The target is the P27 family phage terminase small subunit from Staphylococcus auricularis.

Target sequence: MNKDDLRAYLESQLDMSNQVNQEKVNRYIKLVDVFENLRDAIDDYGYIVETENGSQKFIKPNPALSELNKVSTSINNLERAMKLDKQETDDKPKKKALLDE

Starting minibinder: MSDEQLQEQYKLDLRQIEALERILSLYERLEEAEGDEELVAELEEELAAAKRVKDDNLERFKAIEAQRH

Predicted starting complex, target first:
Amino acid sequence: MNKDDLRAYLESQLDMSNQVNQEKVNRYIKLVDVFENLRDAIDDYGYIVETENGSQKFIKPNPALSELNKVSTSINNLERAMKLDKQETDDKPKKKALLDE
Amino acid sequence: MSDEQLQEQYKLDLRQIEALERILSLYERLEEAEGDEELVAELEEELAAAKRVKDDNLERFKAIEAQRH
């Protein structure tokens, strides 16, 4: 994916004069890079691997899938911290709470 | 940990991954669509739907983990 466009979108949604937000965007982009690398590795080996021991067959998830889910969870946590999931909150009263008298 | 539980966890993992991939793609498309208000509104609606799917999958995953502990 085009990470420059992804970064630009994230920066358009945040107050980038805040150093914490700069660090969160940097971490988000790094995690997306890791996510894509793990995704590519899974495409090479598949999501489910069959293991044989003699004539017995076992089915188990690709270990990289667990890592991919951990990275995905980290990205979700960053989205919550950056308030990119605004549909979770009904925060319209914030704009109406202005003392405009 | 039965084979059925592993298969169900695998399906939820895939759905979470696919939802996140869609969200990331929608962020990229939203940046490319800057200035086209109607397209932005459509993409934001799709983004909200994809985020709801992501959150729903996460809640199902947490529920399965709680049962296994």
């Amino acid at each position: 994916m085009n990470k420059d466009d992804l970064r630009a979108y994230l920066e358009s949604q945040l107050d980038m004069s805040n150093q914490v937000n700069q660090e969160k965007v940097n971490r988000y982009i790094k995690l997306v890079d890791v996510f894509e690398n793990l995704r590519d590795a899974i495409d090479d080996y598949g999501y489910i691997v069959e293991t044989e021991n003699g004539s017995q067959k076992f089915i188990k998830p690709n270990p990289a899938l667990s890592e991919l889910n951990k990275v995905s969870t980290s990205i979700n946590n960053l989205e919550r911290a950056m308030k990119l999931d605004k549909q979770e909150t009904d925060d319209k009263p914030k704009k109406k709470a202005l003392l405009d008298e | 940990m039965s084979d059925e539980q592993l298969q169900e966890q695998y399906k939820l993992d895939l759905r979470q991954i696919e939802a996140l991939e869609r969200i990331l793609s929608l962020y990229e498309r939203l940046e490319e669509a800057e200035g086209d208000e109607e397209l932005v509104a459509e993409l934001e609606e799709e983004l909200a739907a994809a985020k709801r799917v992501k959150d729903d999958n996460l809640e199902r995953f947490k529920a399965i983990e709680a049962q296994r502990h």

Every structure and outcome here is a computational prediction, and none comes from an assay.

Our first trial changes binder leucine 20 to alanine and tyrosine 27 to leucine. Leu20 rests against target Phe35, Ser72 and Ile75, while Tyr27 meets target Leu6 and Tyr9 and hydrogen-bonds to Glu79. The variant is far inferior by the score, so the starting sequence remains our working design. No reliable complex is predicted, perhaps because smaller side chains leave gaps along the binder's first helix.

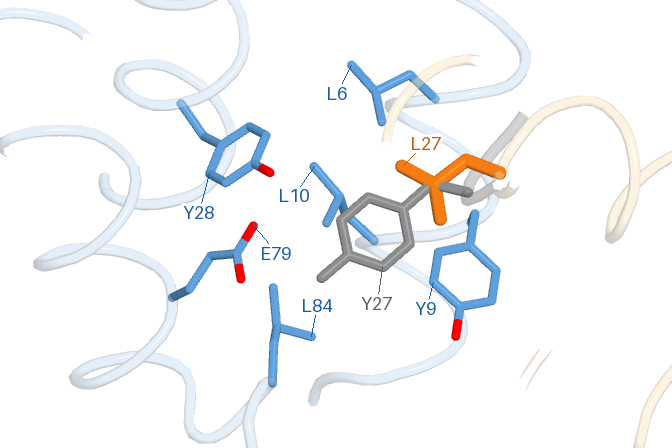
Tyrosine 27 to leucine, overlaid on the earlier pose, with the old side chain gray, the new one orange, and target residues including Tyr9 and Glu79 blue. Here and below, any dashes link polar atoms that lie close in one sampled model; the description keeps to bonds found in a majority of the models.

On the binder's second helix, we change lysine 54 to arginine and leucine 58 to asparagine. Lys54 touches target Asn76 and forms a salt bridge with Glu79; Leu58 has no steady partner. This pair is superior by the score and becomes the working design. Arg54 keeps those contacts and also bridges to target Asp85, while Asn58 grazes Asn76. Arginine's broad charged group may suit this acidic patch, though neither change is tested alone.

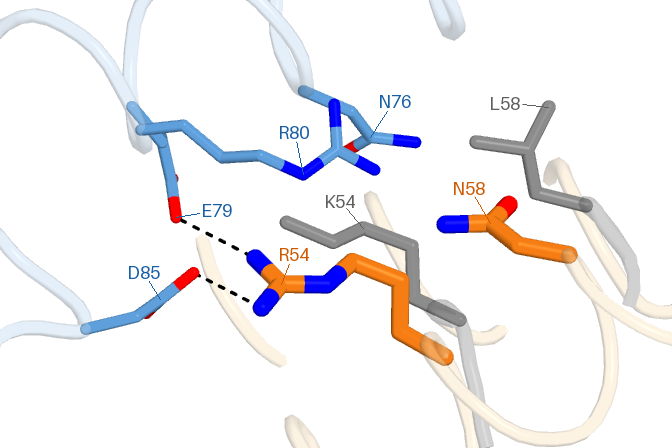
Lysine 54 to arginine and leucine 58 to asparagine, near target Asn76, Glu79 and Asp85.

Next come glutamine 16 to arginine, leucine 30 to valine and lysine 51 to isoleucine. Gln16 brushes the target around Ser72, Leu30 leans on target Tyr9, and Lys51 touches target Asp85 and hydrogen-bonds to Leu84's backbone. By the score, the result is far inferior, and we discard it. The binder's placement becomes uncertain. Isoleucine cannot make lysine's hydrogen bond, but any of the three could be responsible.

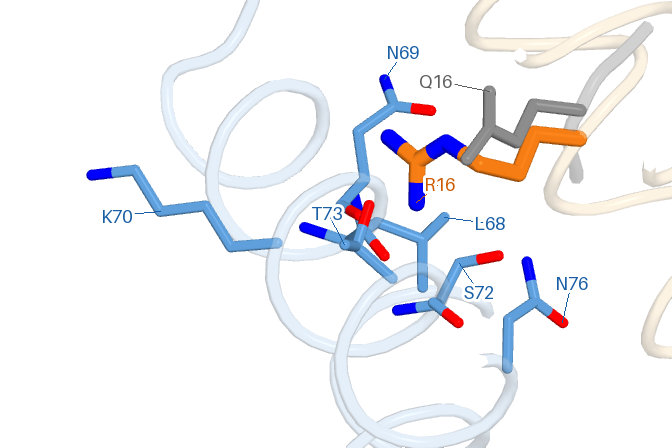
Glutamine 16 to arginine, overlaid on the earlier pose beside target Asn69, Ser72 and Asn76.

Now take leucine 24 to valine, with asparagine 58 back to leucine. Leu24 nestles among target Met1, Leu6, Tyr28 and Val32; Asn58 just reaches target Asn76. This variant is far inferior by the score and is dropped. It has no dependable docking, plausibly because valine is too short for that hydrophobic pocket and less comfortable in a helix.

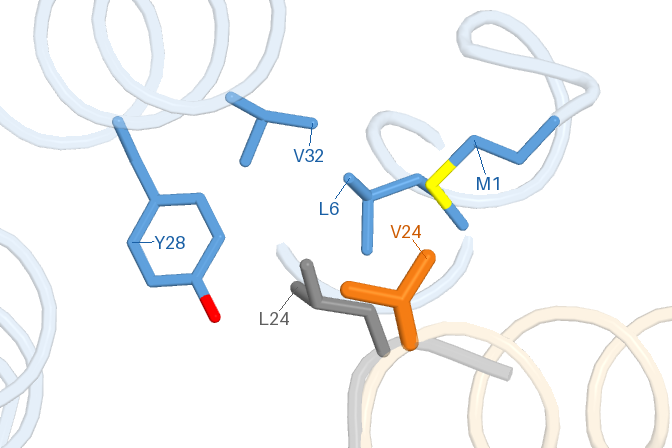
Leucine 24 to valine, overlaid on the earlier pose among target Met1, Leu6, Tyr28 and Val32.

The next trial changes glutamine 16 to asparagine, near target Ser72, and leucine 24 to asparagine, in that same pocket. We get a far inferior design by the score and leave it behind. No convincing complex emerges, and burying a polar amide among greasy side chains is a likely cost.

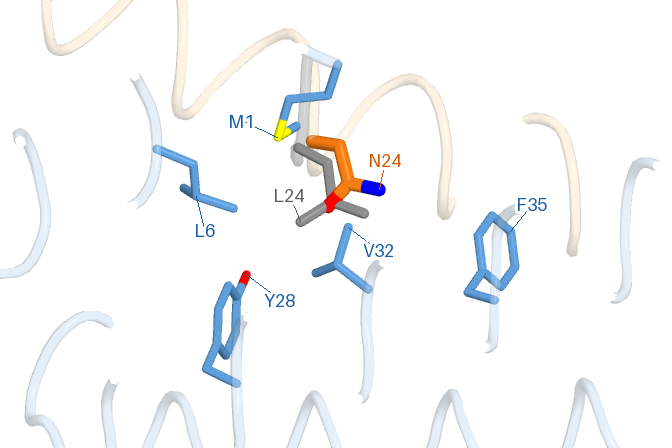
Leucine 24 to asparagine, with target Met1, Tyr28, Val32 and Phe35.

What about isoleucine 17 to methionine and glutamate 31 to alanine? Ile17 lies against target Phe35 and Leu68, and Glu31 against target Asp5, Ala8 and Tyr9. The two designs are about level by the score, so the working design stays. Met17 keeps the same partners and Ala31 loses only Ala8, which suggests that another hydrophobic residue serves at 17 and that the charge at 31 is dispensable.

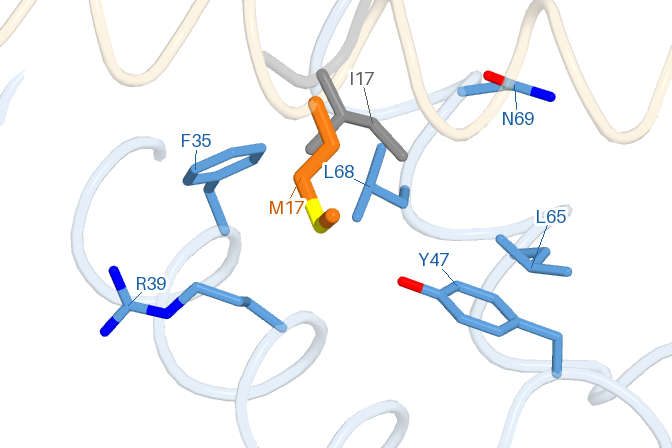
Isoleucine 17 to methionine, beside target Phe35 and Leu68.

We turn to aspartate 13 to leucine and asparagine 58 to histidine. Asp13 touches target Leu65 and hydrogen-bonds to Asn69, while Asn58 skims target Asn76. By the score, little moves, and neither change is kept. Leu13 touches the same residues without the hydrogen bond, and His58 finds no lasting contact. That bond may be worth little, or hydrophobic packing may compensate.

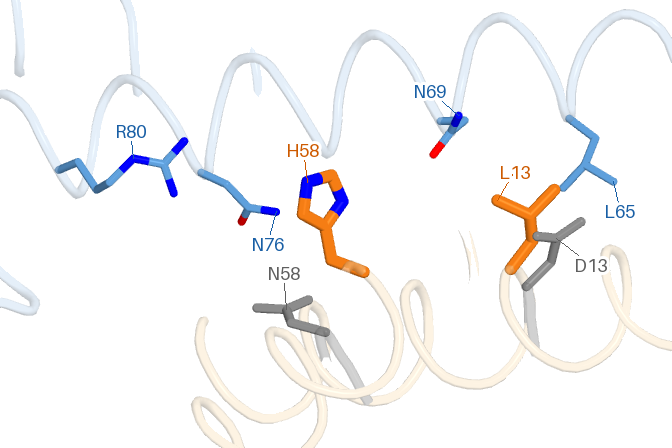
Aspartate 13 to leucine and asparagine 58 to histidine, with target Leu65, Asn69 and Asn76.

Then we change binder leucine 6 to phenylalanine and glutamate 28 to lysine. The leucine touches target Pro61. The glutamate touches target Met1 and hydrogen-bonds to Asn2's backbone, but sits near the similarly charged Asp5. The outcome is roughly a tie by the score, leaving the working design unchanged. Phe6 adds target Ile48, Lys28 trades its old partners for Asp5, and binder Gln16 settles against target Ser72. Gains and losses may cancel.

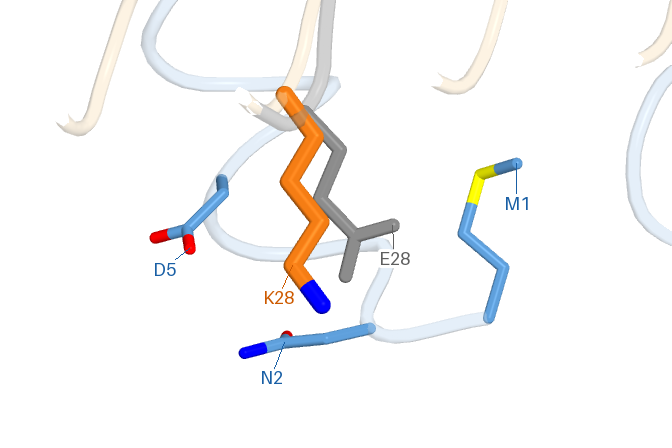
Glutamate 28 to lysine, near target Met1, Asn2 and Asp5.

Consider leucine 20 to glutamine and tyrosine 27 to arginine. Leu20 covers target Phe35 and Ile75, and Tyr27 spans target Leu6, Tyr9 and Glu79. The pair proves far inferior by the score and is set aside. The prediction cannot place it reliably, possibly because both replacements bring strongly polar groups onto hydrophobic surface.

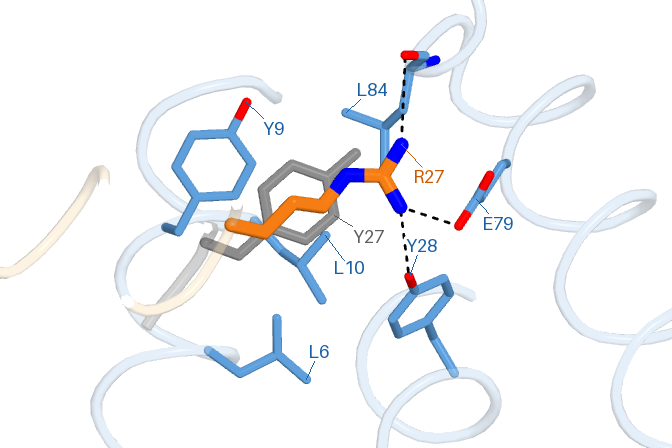
Tyrosine 27 to arginine, among target Leu6, Tyr9 and Glu79.

Tyrosine 27 to arginine returns, now with aspartate 13 to tyrosine, which replaces the hydrogen-bond partner of target Asn69. By the score, this is far inferior to the working design, which stands. There is no trustworthy structure to inspect. Arginine could in principle pair with target Glu79, but the shared change suggests that charge cannot stand in for the ring.

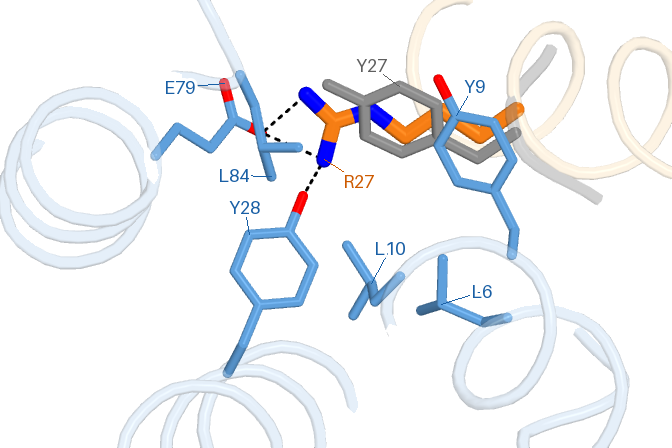
Tyrosine 27 to arginine, with target Leu6, Tyr9, Tyr28 and Glu79.

Here we combine isoleucine 17 to phenylalanine, leucine 24 to valine and arginine 54 to tyrosine. On the target, the old residues respectively meet Phe35 and Leu68, the Val32 pocket, and the acids Glu79 and Asp85. The combination comes out far inferior by the score and is not kept. Its binding mode is unresolved; crowding, an underfilled pocket or lost salt bridges could each contribute.

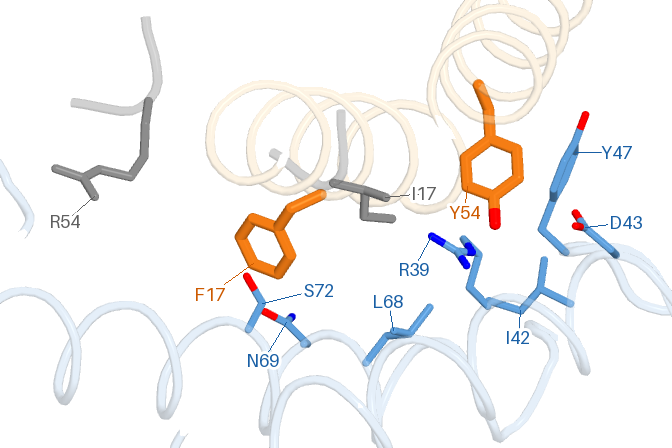
Isoleucine 17 to phenylalanine and arginine 54 to tyrosine, with target Arg39, Tyr47, Leu68 and Ser72.

Another trial brings aspartate 13 to tryptophan, tyrosine 27 to methionine and glutamate 32 to tyrosine. Asp13 and Tyr27 hydrogen-bond to target Asn69 and Glu79 respectively, and Glu32 sits near target Asp5. The design is far inferior by the score, so we pass it over. No credible arrangement is predicted. Losing the ring at 27 or adding bulk at 13 may outweigh any relief of repulsion at 32.

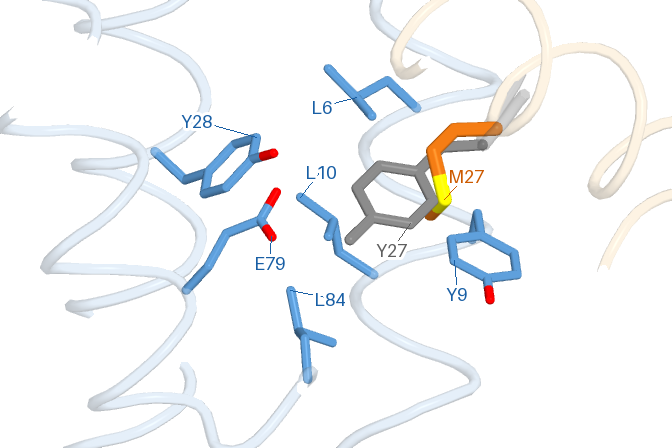
Tyrosine 27 to methionine, overlaid on the earlier pose near target Leu6, Tyr9 and Glu79.

Now we change tyrosine 10 to histidine and lysine 62 to asparagine. Tyr10 rests on target Tyr47, and Lys62 hydrogen-bonds to the backbone of target Asp100. By the score this variant is far superior, and it becomes the working design. The binder shifts: His10 meets target Gly46, Tyr47 and Leu65, and Asn62 hydrogen-bonds to target Asn69. Binder Leu6 and Gln7 also reach Tyr47, the latter with a hydrogen bond, while Asp13 releases target Asn69 and Leu20 leaves target Ser72. The smaller side chains may let both helices seat better, but we cannot divide the credit.

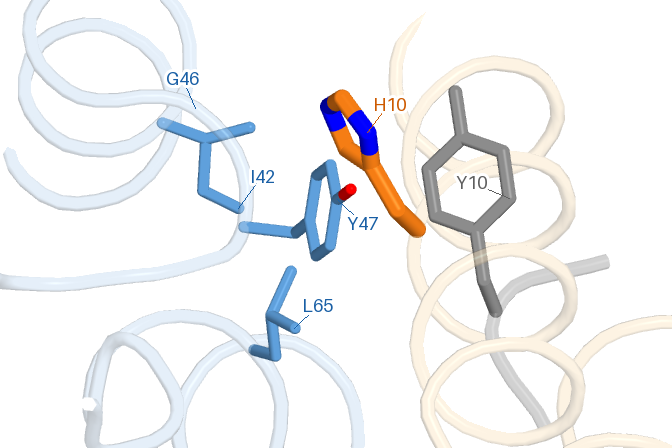
Tyrosine 10 to histidine, beside target Gly46, Tyr47 and Leu65.

From there we try glutamine 16 to serine and leucine 20 to asparagine. Gln16 now touches target Leu68 and hydrogen-bonds to Ser72, while Leu20 lies on target Phe35. The result, far inferior by the score, is discarded. Its docking is uncertain, as with the earlier replacements of Leu20, which suggests that Phe35 needs a substantial hydrophobic neighbour.

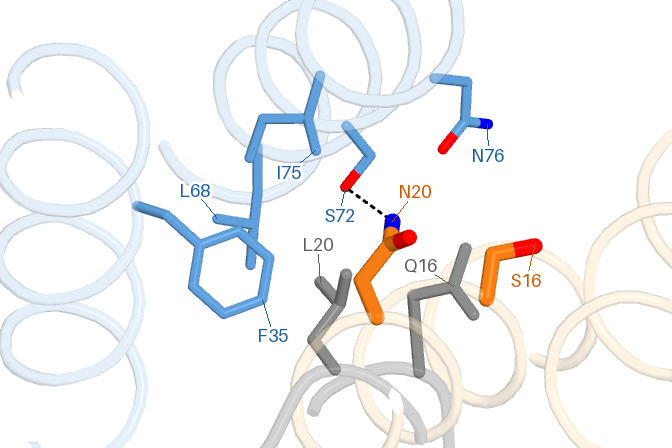
Leucine 20 to asparagine and glutamine 16 to serine, with target Phe35, Leu68 and Ser72.

Next are leucine 14 to isoleucine and isoleucine 17 to aspartate. Leu14 only grazes target Ile42, whereas Ile17 presses against target Phe35, Arg39 and Leu68. This pair is far inferior by the score, and the working design holds. No clear complex is predicted. Since methionine is tolerated at 17, burying a charge is the likelier problem, even with Arg39 nearby.

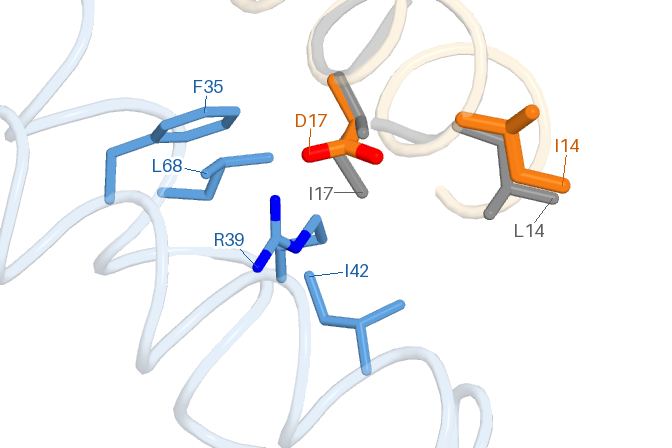
Isoleucine 17 to aspartate and leucine 14 to isoleucine, overlaid on the earlier pose with target Phe35, Arg39, Ile42 and Leu68.

We then change glutamine 16 to serine, leucine 24 to phenylalanine and glutamate 31 to histidine. Gln16 meets target Leu68 and Ser72; Leu24, target Met1, Leu6, Val32 and Phe35; and Glu31, target Ala8 and Tyr9. The variant is superior by the score, and we keep all three. Phe24 gains target Tyr28 and Ile75 while losing Leu6, His31 adds target Asp5, and Ser16 scarcely reaches Leu68. Elsewhere, binder Leu20 gains target Ile75 and Glu28 gains target Leu6, while Asn58 loses a hydrogen bond to target Asn69's backbone. The ring plausibly fills the pocket better, though its effect is not isolated. Serine's acceptance here also points to Asn20 as the earlier liability.

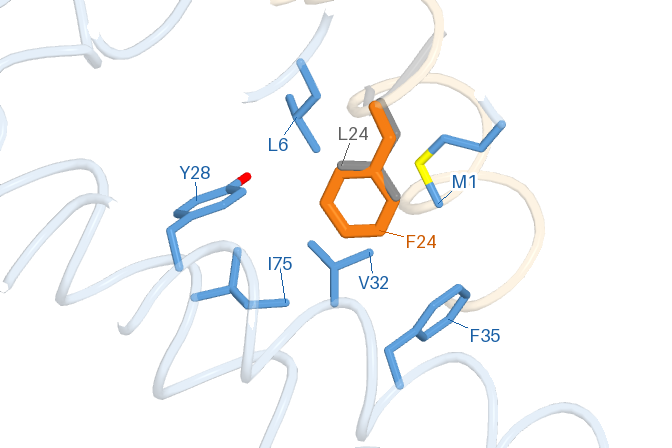
Leucine 24 to phenylalanine, among target Met1, Tyr28, Val32, Phe35 and Ile75.

That working design is the best overall, far superior to the start by the score, with a confidently predicted interface.

Final sequence: MSDEQLQEQHKLDLRSIEALERIFSLYERLHEAEGDEELVAELEEELAAAKRVRDDNNERFNAIEAQRH

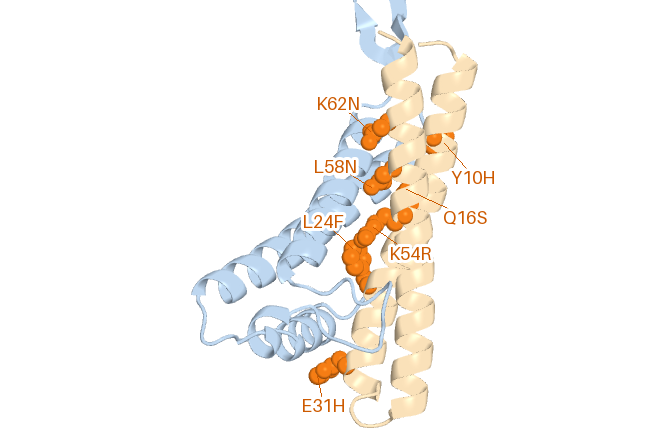
The whole final complex, with the target pale blue, the binder pale orange and side chains that differ from the start as orange spheres.

So what does this target want? The predictions favor a hydrophobic stripe on the binder's first helix, running past target Phe35: isoleucine or methionine at 17, leucine at 20, and phenylalanine or leucine at 24. Binder Tyr27 extends it and hydrogen-bonds to target Glu79, while Glu21 pairs with target Arg39. Around that core, they favor histidine at 10 near target Tyr47, asparagine at 62 facing target Asn69, and positive charges at 51 and 54 facing Glu79. Binder positions 13, 16 and 31 appear more forgiving. Bearing in mind that the changes come in groups, the predictions argue against shrinking the stripe, putting polar or charged groups into it, or giving up the ring at 27.